# A minibinder against low molecular weight phosphotyrosine protein phosphatase

The binder covers a surface of vertebrate low molecular weight phosphotyrosine protein phosphatase that is built mostly from loops, with a few helical residues. Aromatic rings there mingle with polar and charged side chains.

Target sequence: MKRRVLFVCFGNTCRSPMAEAIFKKLVAERGISDQWDADSAGTSNFALGCQPDNRALGCLARHGLSSNHRGRQITKSDFMEFDYIFCMDTRNLSLLEQFSKDFVNAKAHPLLLGSLDPHEELIISDPFNGGSREYERAYEQCLRCIQAFLSTHS

Starting binder, 93 residues: MNELIKKILEKMQKRFGIKQSEAQRELLKVLEEFLEENGIEELSEEELDFLVQNAMEAYGTAEFTLSKIIEDKEEIKKRVKEIVKEHLKKLLQ

Modelled complex:
């Protein structure tokens, strides 16, 4: 039986699909794909059915990764079905906490992914209006946090 | 006006590709109405980026919040439009 991790950002086009791809790569490299499953979602509905941002796909490609994710909005059932829900910034967290505060028997509560960062960079900022350096920073932050997560949950 | 809306559409297409979601189309309508209602015909590139970013954030937050308590999608769209326009008007002040 697989443990399930959901990555969440505002649009589900940049940060959360990158985190999902990184997670899937790392569990495959560690030979534990049979123990873990991952997905991503957004708080907004802007990217329903859309592929990730081309710049996020470009960033992933520079690191030898890809994504076939299609954007979706987080739902109540995600809180009942996922073991972990990680979001990227405090705005994500506030919305998710408010959204889920009255859910009975939720399996997961939202946490900042950056809370796991050994470098203590708590916030994984939205790179949308930035350049390639902002996308690379977000990638590196997600990588560090996911590595830390898997090291303590293996 | 037509040039400004064209620039907004181009920014959205660059981010999300040529296939637009319903939410993207609705946001474009909201921005078009807002700009017309407020007589805004020209914006610098920086002003346009600021407007689009704030509108997207307001739209997405409002839709997410209302969708928990309202099931009628048309009512959600109506209320979201009102919320976004009010938010953008406050930014002009």
């Amino acid at each position: 039986m697989k443990r399930r991790v959901l990555f969440v950002c505002f649009g589900n086009t940049c940060r959360s699909p990158m985190a999902e791809a990184i997670f899937k790569k790392l569990v495959a490299e560690r030979g534990i794909s049979d123990q873990w499953d991952a997905d991503s979602a957004g708080t907004s509905n802007f990217a329903l059915g859309c592929q990730p941002d081309n710049r996020a796909l470009g960033c992933l490609a520079r690191h030898g990764l890809s994504s076939n994710h299609r954007g979706r909005q987080i739902t109540k059932s995600d809180f009942m079905e996922f073991d972990y829900i990680f979001c990227m910034d405090t705005r994500n967290l506030s919305l998710l906490e408010q959204f889920s505060k009255d859910f009975v028997n939720a399996k997961a509560h939202p946490l900042l992914l950056g809370s796991l960062d050994p470098h203590e960079e708590l916030i994984i900022s939205d790179p949308f209006n930035g350049g390639s350096r902002e996308y690379e920073r977000a990638y590196e932050q997600c990588l560090r946090c996911i590595q830390a997560f898997l090291s303590t949950h293996s | 006006m037509n040039e400004l809306i064209k620039k907004i559409l181009e920014k959205m297409q660059k981010r999300f590709g040529i296939k637009q979601s319903e939410a993207q189309r609705e946001l474009l309508k909201v921005l078009e109405e807002f700009l017309e209602e407020n007589g805004i015909e020209e914006l610098s590139e920086e002003e346009l980026d600021f407007l689009v970013q704030n509108a997207m954030e307001a739209y997405g937050t409002a839709e997410f919040t209302l969708s928990k308590i309202i099931e009628d999608k048309e009512e959600i769209k109506k209320r979201v439009k009102e919320i976004v326009k009010e938010h953008l008007k406050k930014l002009l002040q």

Three binder helices gather around target Phe46. Helix 1 also reaches target Asp126 and Phe128, while helix 3 runs past target Arg91, Leu95 and Phe99. All structures and outcomes here come from computer prediction, not laboratory measurement. Each round tests replacements on the baseline, the best design so far.

## Round 1: S21F, E63L, K68P

Together, S21F, E63L and K68P score far below the baseline. The variant cannot be placed reliably. It lacks the side chains that hydrogen-bond to target Phe46, Asn45, Gln73 and Phe99, and proline may distort helix 3, but these effects cannot be separated.

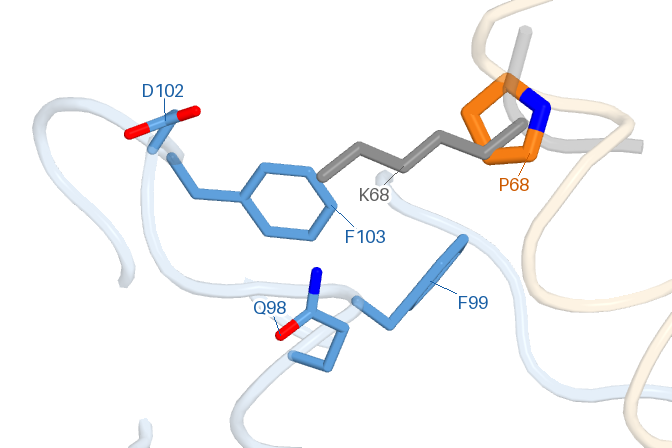
K68P near target Gln98, Phe99, Asp102 and Phe103, with the old side chain gray, the new one orange and target residues blue. In every panel, a dashed line is a polar contact in that particular model; the text follows the consensus of the predictions, so the two can differ.

## Round 2: K14E

K14E leaves predicted binding about the same. On binder helix 1, lysine has no consistent partner, whereas glutamate rests against target Phe128. That contact apparently adds little, and lysine stays.

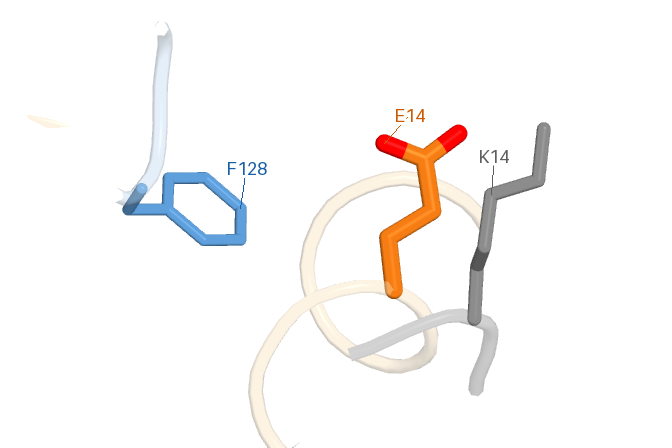
K14E beside target Phe128.

## Round 3: L27Y, Y59I, E63D

The combination of L27Y, Y59I and E63D is predicted to impair binding severely. In the baseline, binder Leu27 and Tyr59 touch target Phe46, and binder Glu63 hydrogen-bonds to target Asn45 and Gln73. A reshaped pocket or a shorter acid could be responsible, but the new complex is too uncertain to interpret.

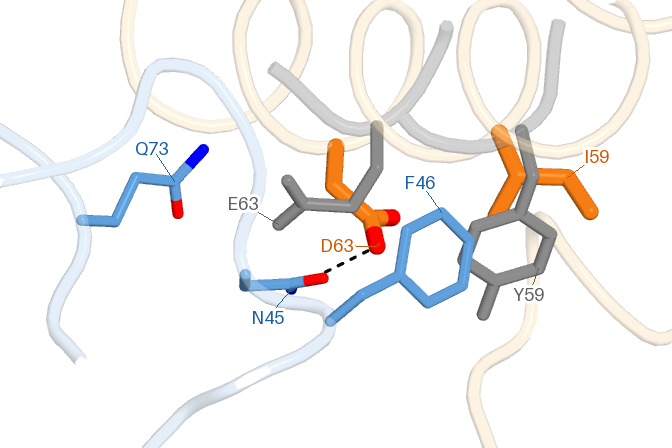
E63D and Y59I with target Asn45, Phe46 and Gln73.

## Round 4: R15S, A23V, E63W

With R15S, A23V and E63W, the design comes out far behind in the prediction. No dependable arrangement emerges. Serine cannot reproduce the salt bridge from binder Arg15 to target Asp126, and the two bulkier replacements may crowd target Asn45.

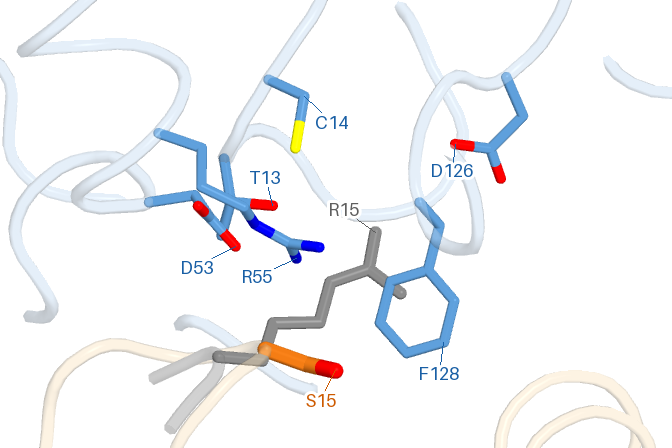
R15S among target residues including Arg55, Asp126 and Phe128.

## Round 5: S21M

S21M is predicted to weaken binding. Binder Ser21, in the loop between helices 1 and 2, hydrogen-bonds to the backbone of target Phe46. Methionine has no hydroxyl and finds no lasting contact, a likely reason for the decline. The salt bridge from binder Lys68 to target Asp102 also disappears.

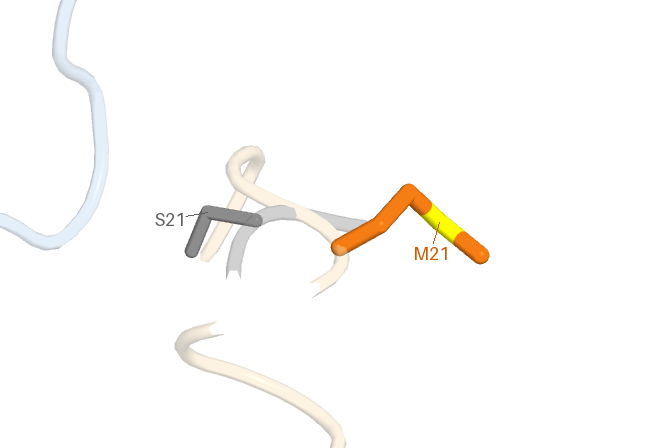
S21M, with the old binder laid onto the new pose and no target residue close enough to draw.

## Round 6: S21T

S21T is predicted to improve binding and enters the baseline. Threonine keeps the hydrogen bond to the backbone of target Phe46 and adds packing against that residue and neighboring Ala47. Its extra methyl group seems to fill space without sacrificing the hydroxyl's role.

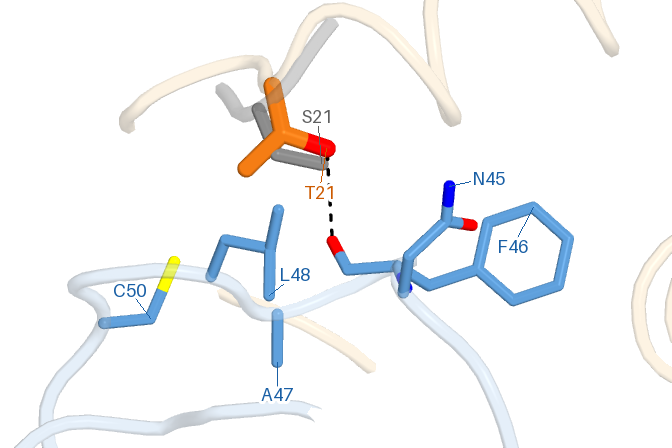
S21T beside target Asn45, Phe46, Ala47, Leu48 and Cys50.

## Round 7: I69Y

I69Y comes out ahead in the prediction and is carried forward. Neither side chain at this helix 3 position consistently touches the target. Elsewhere, binder Phe16 gains contact with target Ala47, and binder Lys14 approaches the similarly charged target Arg55. These contacts do not clearly explain the gain.

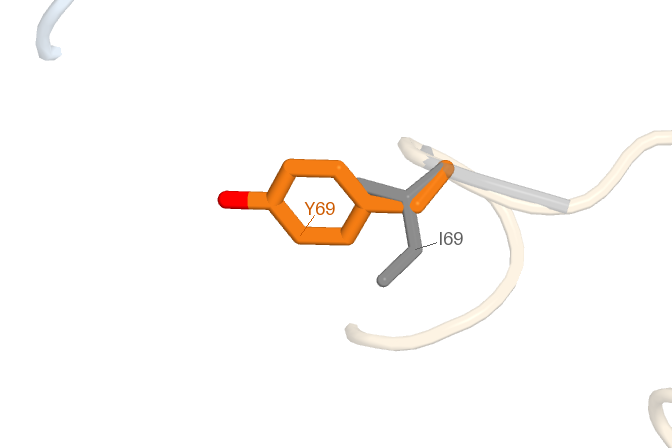
I69Y, with no target residue near enough to show.

## Round 8: T21I

The T21I variant is predicted to bind worse. Isoleucine lies against target Phe46, Ala47 and Leu48 but loses the backbone hydrogen bond. Since it branches like threonine, the comparison suggests that the hydroxyl matters more than extra hydrophobic surface, in agreement with S21M.

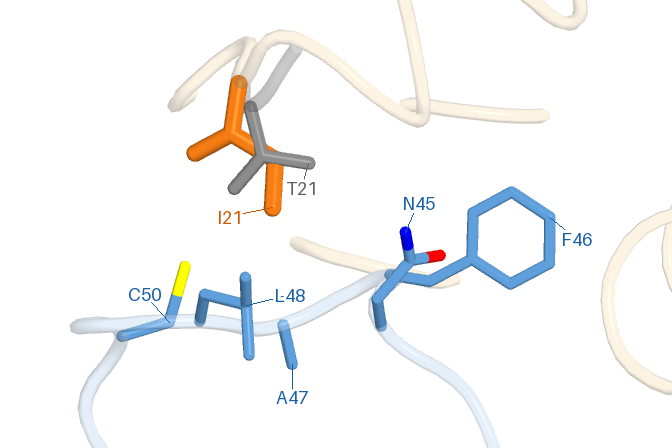
T21I at the target loop containing Phe46, Ala47 and Leu48.

## Round 9: Q24T, T61D, F64L

Q24T, T61D and F64L together score above the baseline, and all three are kept. On binder helix 2, Thr24 still touches target Phe46 but gives up glutamine's hydrogen bond. On helix 3, Asp61 adds a salt bridge to target Arg91, while binder Leu64 retains most of phenylalanine's contacts, including target Ile74, Leu95 and Phe99.

Binder Lys14 and Phe16 also gain backbone hydrogen bonds to target Arg55 and Thr13, respectively. The new charge pair is a plausible contributor, but no replacement is tested alone.

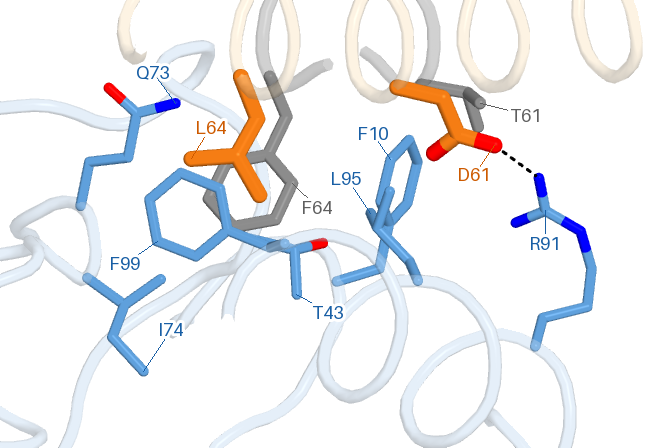
F64L and T61D with target residues including Ile74, Arg91, Leu95 and Phe99.

## Round 10: L27V

L27V is predicted to impair binding. Valine on helix 2 still reaches target Phe46, but binder Phe16 loses its hold on target Thr13, and binder Glu57 leaves target Phe10. The shorter side chain may support the surrounding interface less well.

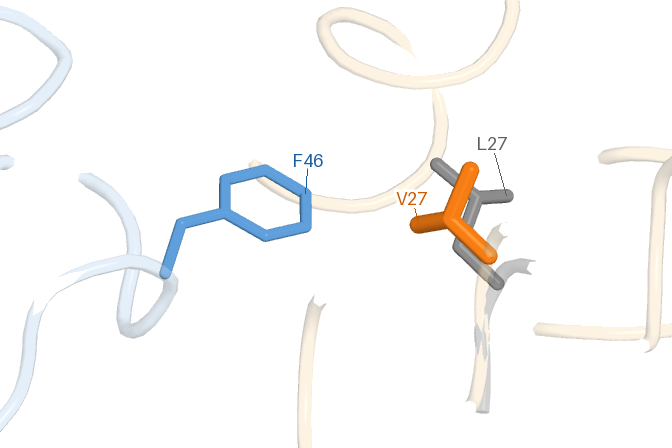
L27V next to target Phe46.

## Round 11: G60Y, E63L, Y69E

A design carrying G60Y, E63L and Y69E scores far below the baseline. Its position on the target is unresolved. Binder Gly60 lies close to target Phe10, Ser44 and Phe46, so tyrosine may not fit, and leucine cannot make the hydrogen bonds of binder Glu63. Position 69 has no regular target contact to lose.

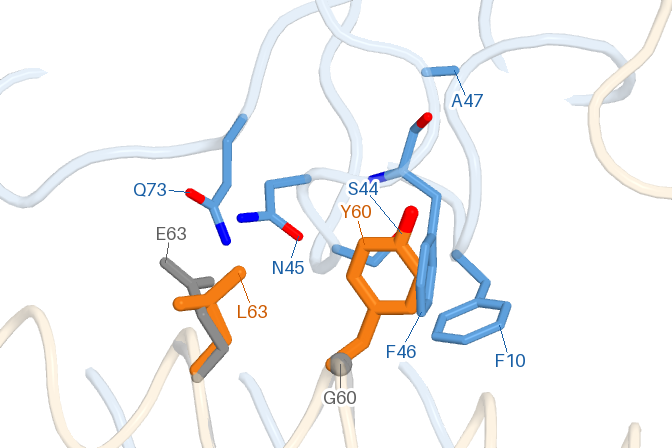
G60Y and E63L laid onto the earlier design's pose, near target Phe10, Ser44, Asn45, Phe46 and Gln73.

## Round 12: A23L, M56F, Y59M

A23L, M56F and Y59M are jointly predicted to weaken binding greatly. All three still touch target Phe46, but binder Leu23 loses target Asn45. Binder Phe56 reaches target Phe10 as binder Arg15 and Phe16 part from it. Added bulk may displace helix 1, though the cause is not isolated.

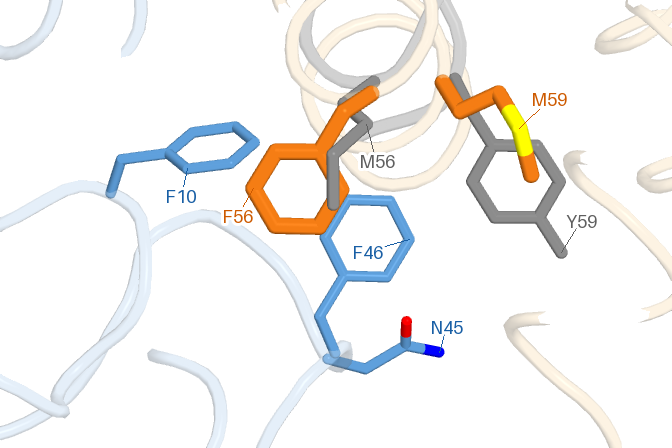
M56F and Y59M around target Phe10, Asn45 and Phe46.

## Round 13: E57D

E57D scores about level with the baseline and is not adopted. The shorter acid on helix 3 keeps the salt bridge to target Arg91 while losing contact with target Phe10. Charge appears more important than length here.

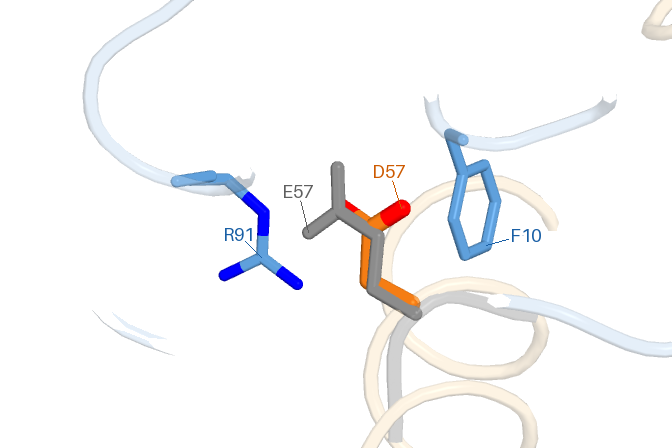
E57D with target Phe10 and Arg91.

## Round 14: E63K

E63K comes out behind in the prediction. Glutamate on helix 3 accepts hydrogen bonds from target Asn45 and Gln73, whereas lysine, a donor, only grazes them. Losing these bonds may also contribute to the declines in rounds 1, 3, 4 and 11.

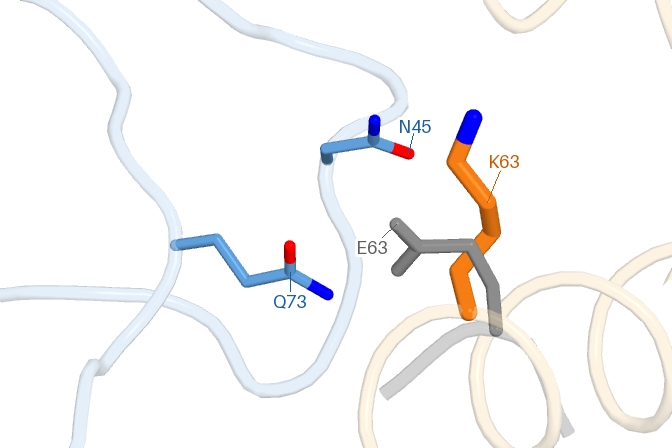
E63K beside target Asn45 and Gln73.

## Round 15: T24N, T65F, Y69M

With T24N, T65F and Y69M, the design is predicted to bind worse. Binder Asn24 hydrogen-bonds to the backbone of target Phe46, binder Phe65 spreads over target Leu95, Gln98 and Phe99, and position 69 remains without a partner. However, binder Arg15 loses target Phe10, and binder Phe16 loses its backbone bond to target Thr13. These losses may outweigh the local gains.

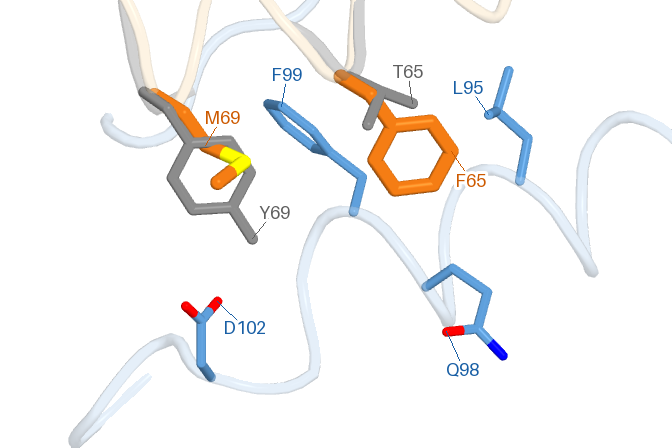
T65F and Y69M with target Leu95, Gln98, Phe99 and Asp102.

## Round 16: R15Y, F16R, K68I

The set R15Y, F16R and K68I scores below the baseline. Tyrosine and isoleucine forfeit the salt bridges to target Asp126 and Asp102. Binder Phe16 nestles among target Phe10, Gly11, Thr13 and Phe46, whereas arginine merely brushes target Asp53. Any of these losses could matter.

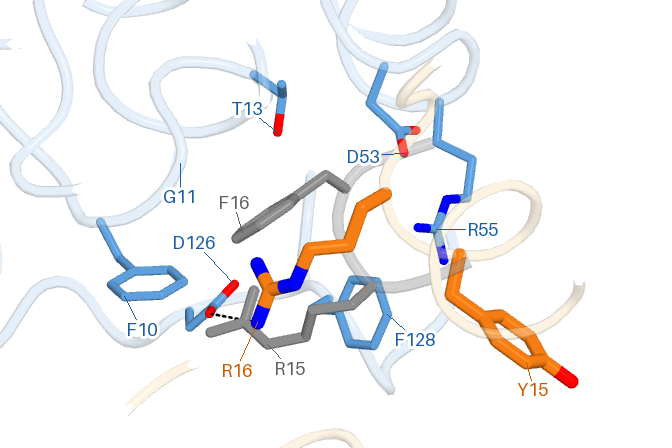
F16R and R15Y among target residues including Phe10, Thr13, Asp53, Asp126 and Phe128.

## Round 17: M56E

M56E makes little difference in the prediction, so methionine stays. On helix 3, methionine rests against target Phe46, while glutamate only skims that ring and target Phe10. Backbone hydrogen bonds to target Thr13 and Asp53 vanish, and binder Thr21 regains target Ala47. The contacts do not readily explain this tolerance.

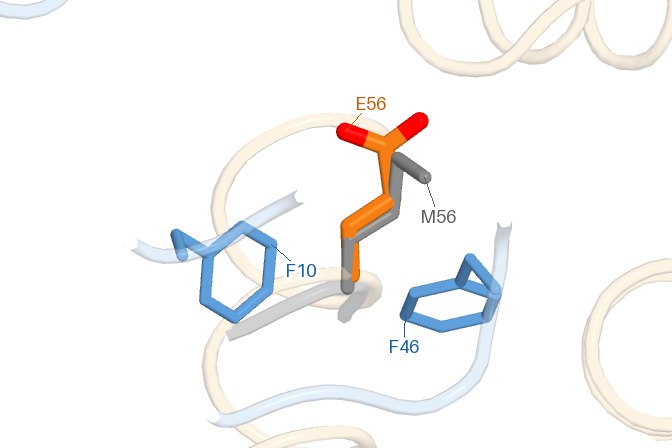
M56E near target Phe10 and Phe46.

## The resulting design

The best design comes from round 9 and carries S21T, Q24T, T61D, F64L and I69Y. It is predicted to bind far better than the start, with a confidently modelled interface.

Final sequence: MNELIKKILEKMQKRFGIKQTEATRELLKVLEEFLEENGIEELSEEELDFLVQNAMEAYGDAELTLSKYIEDKEEIKKRVKEIVKEHLKKLLQ

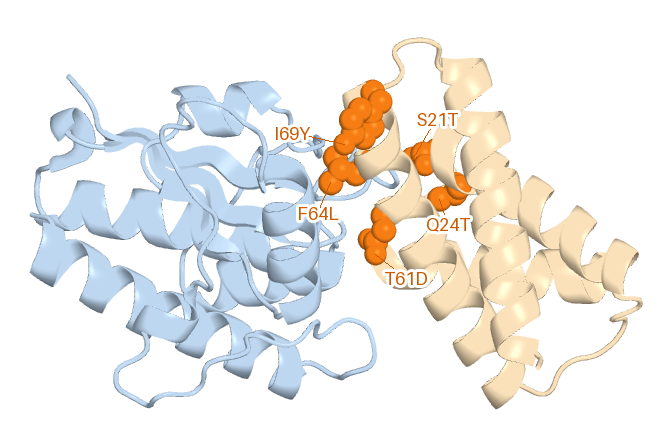
The final complex, with the target pale blue, the binder pale orange and side chains that differ from the start as orange spheres.

## What this target wants from a binder

The predictions favor a fitted enclosure around target Phe46, supplied by binder Phe16, Ala23, Thr24, Leu27 and Tyr59, with position 56 accepting methionine or glutamate. Beside it, binder position 21 does best with a small hydroxyl side chain, preferably threonine, and position 63 with glutamate facing target Asn45 and Gln73.

Farther out, the favored design sets binder Leu64 against target Ile74, Leu95 and Phe99 and pairs opposite charges. Binder acids at 57 and 61 meet target Arg91, while binder Arg15 and Lys68 meet target Asp126 and Asp102, although the evidence for these pairs comes mostly from combined replacements. Binder Tyr69 is favored for no evident interface reason.

The predictions argue against hydrophobic replacements at binder position 21, shortening Leu27 and reversing the charge of Glu63. Less directly, they warn against extra bulk at positions 23, 56 and 60, and against proline in helix 3.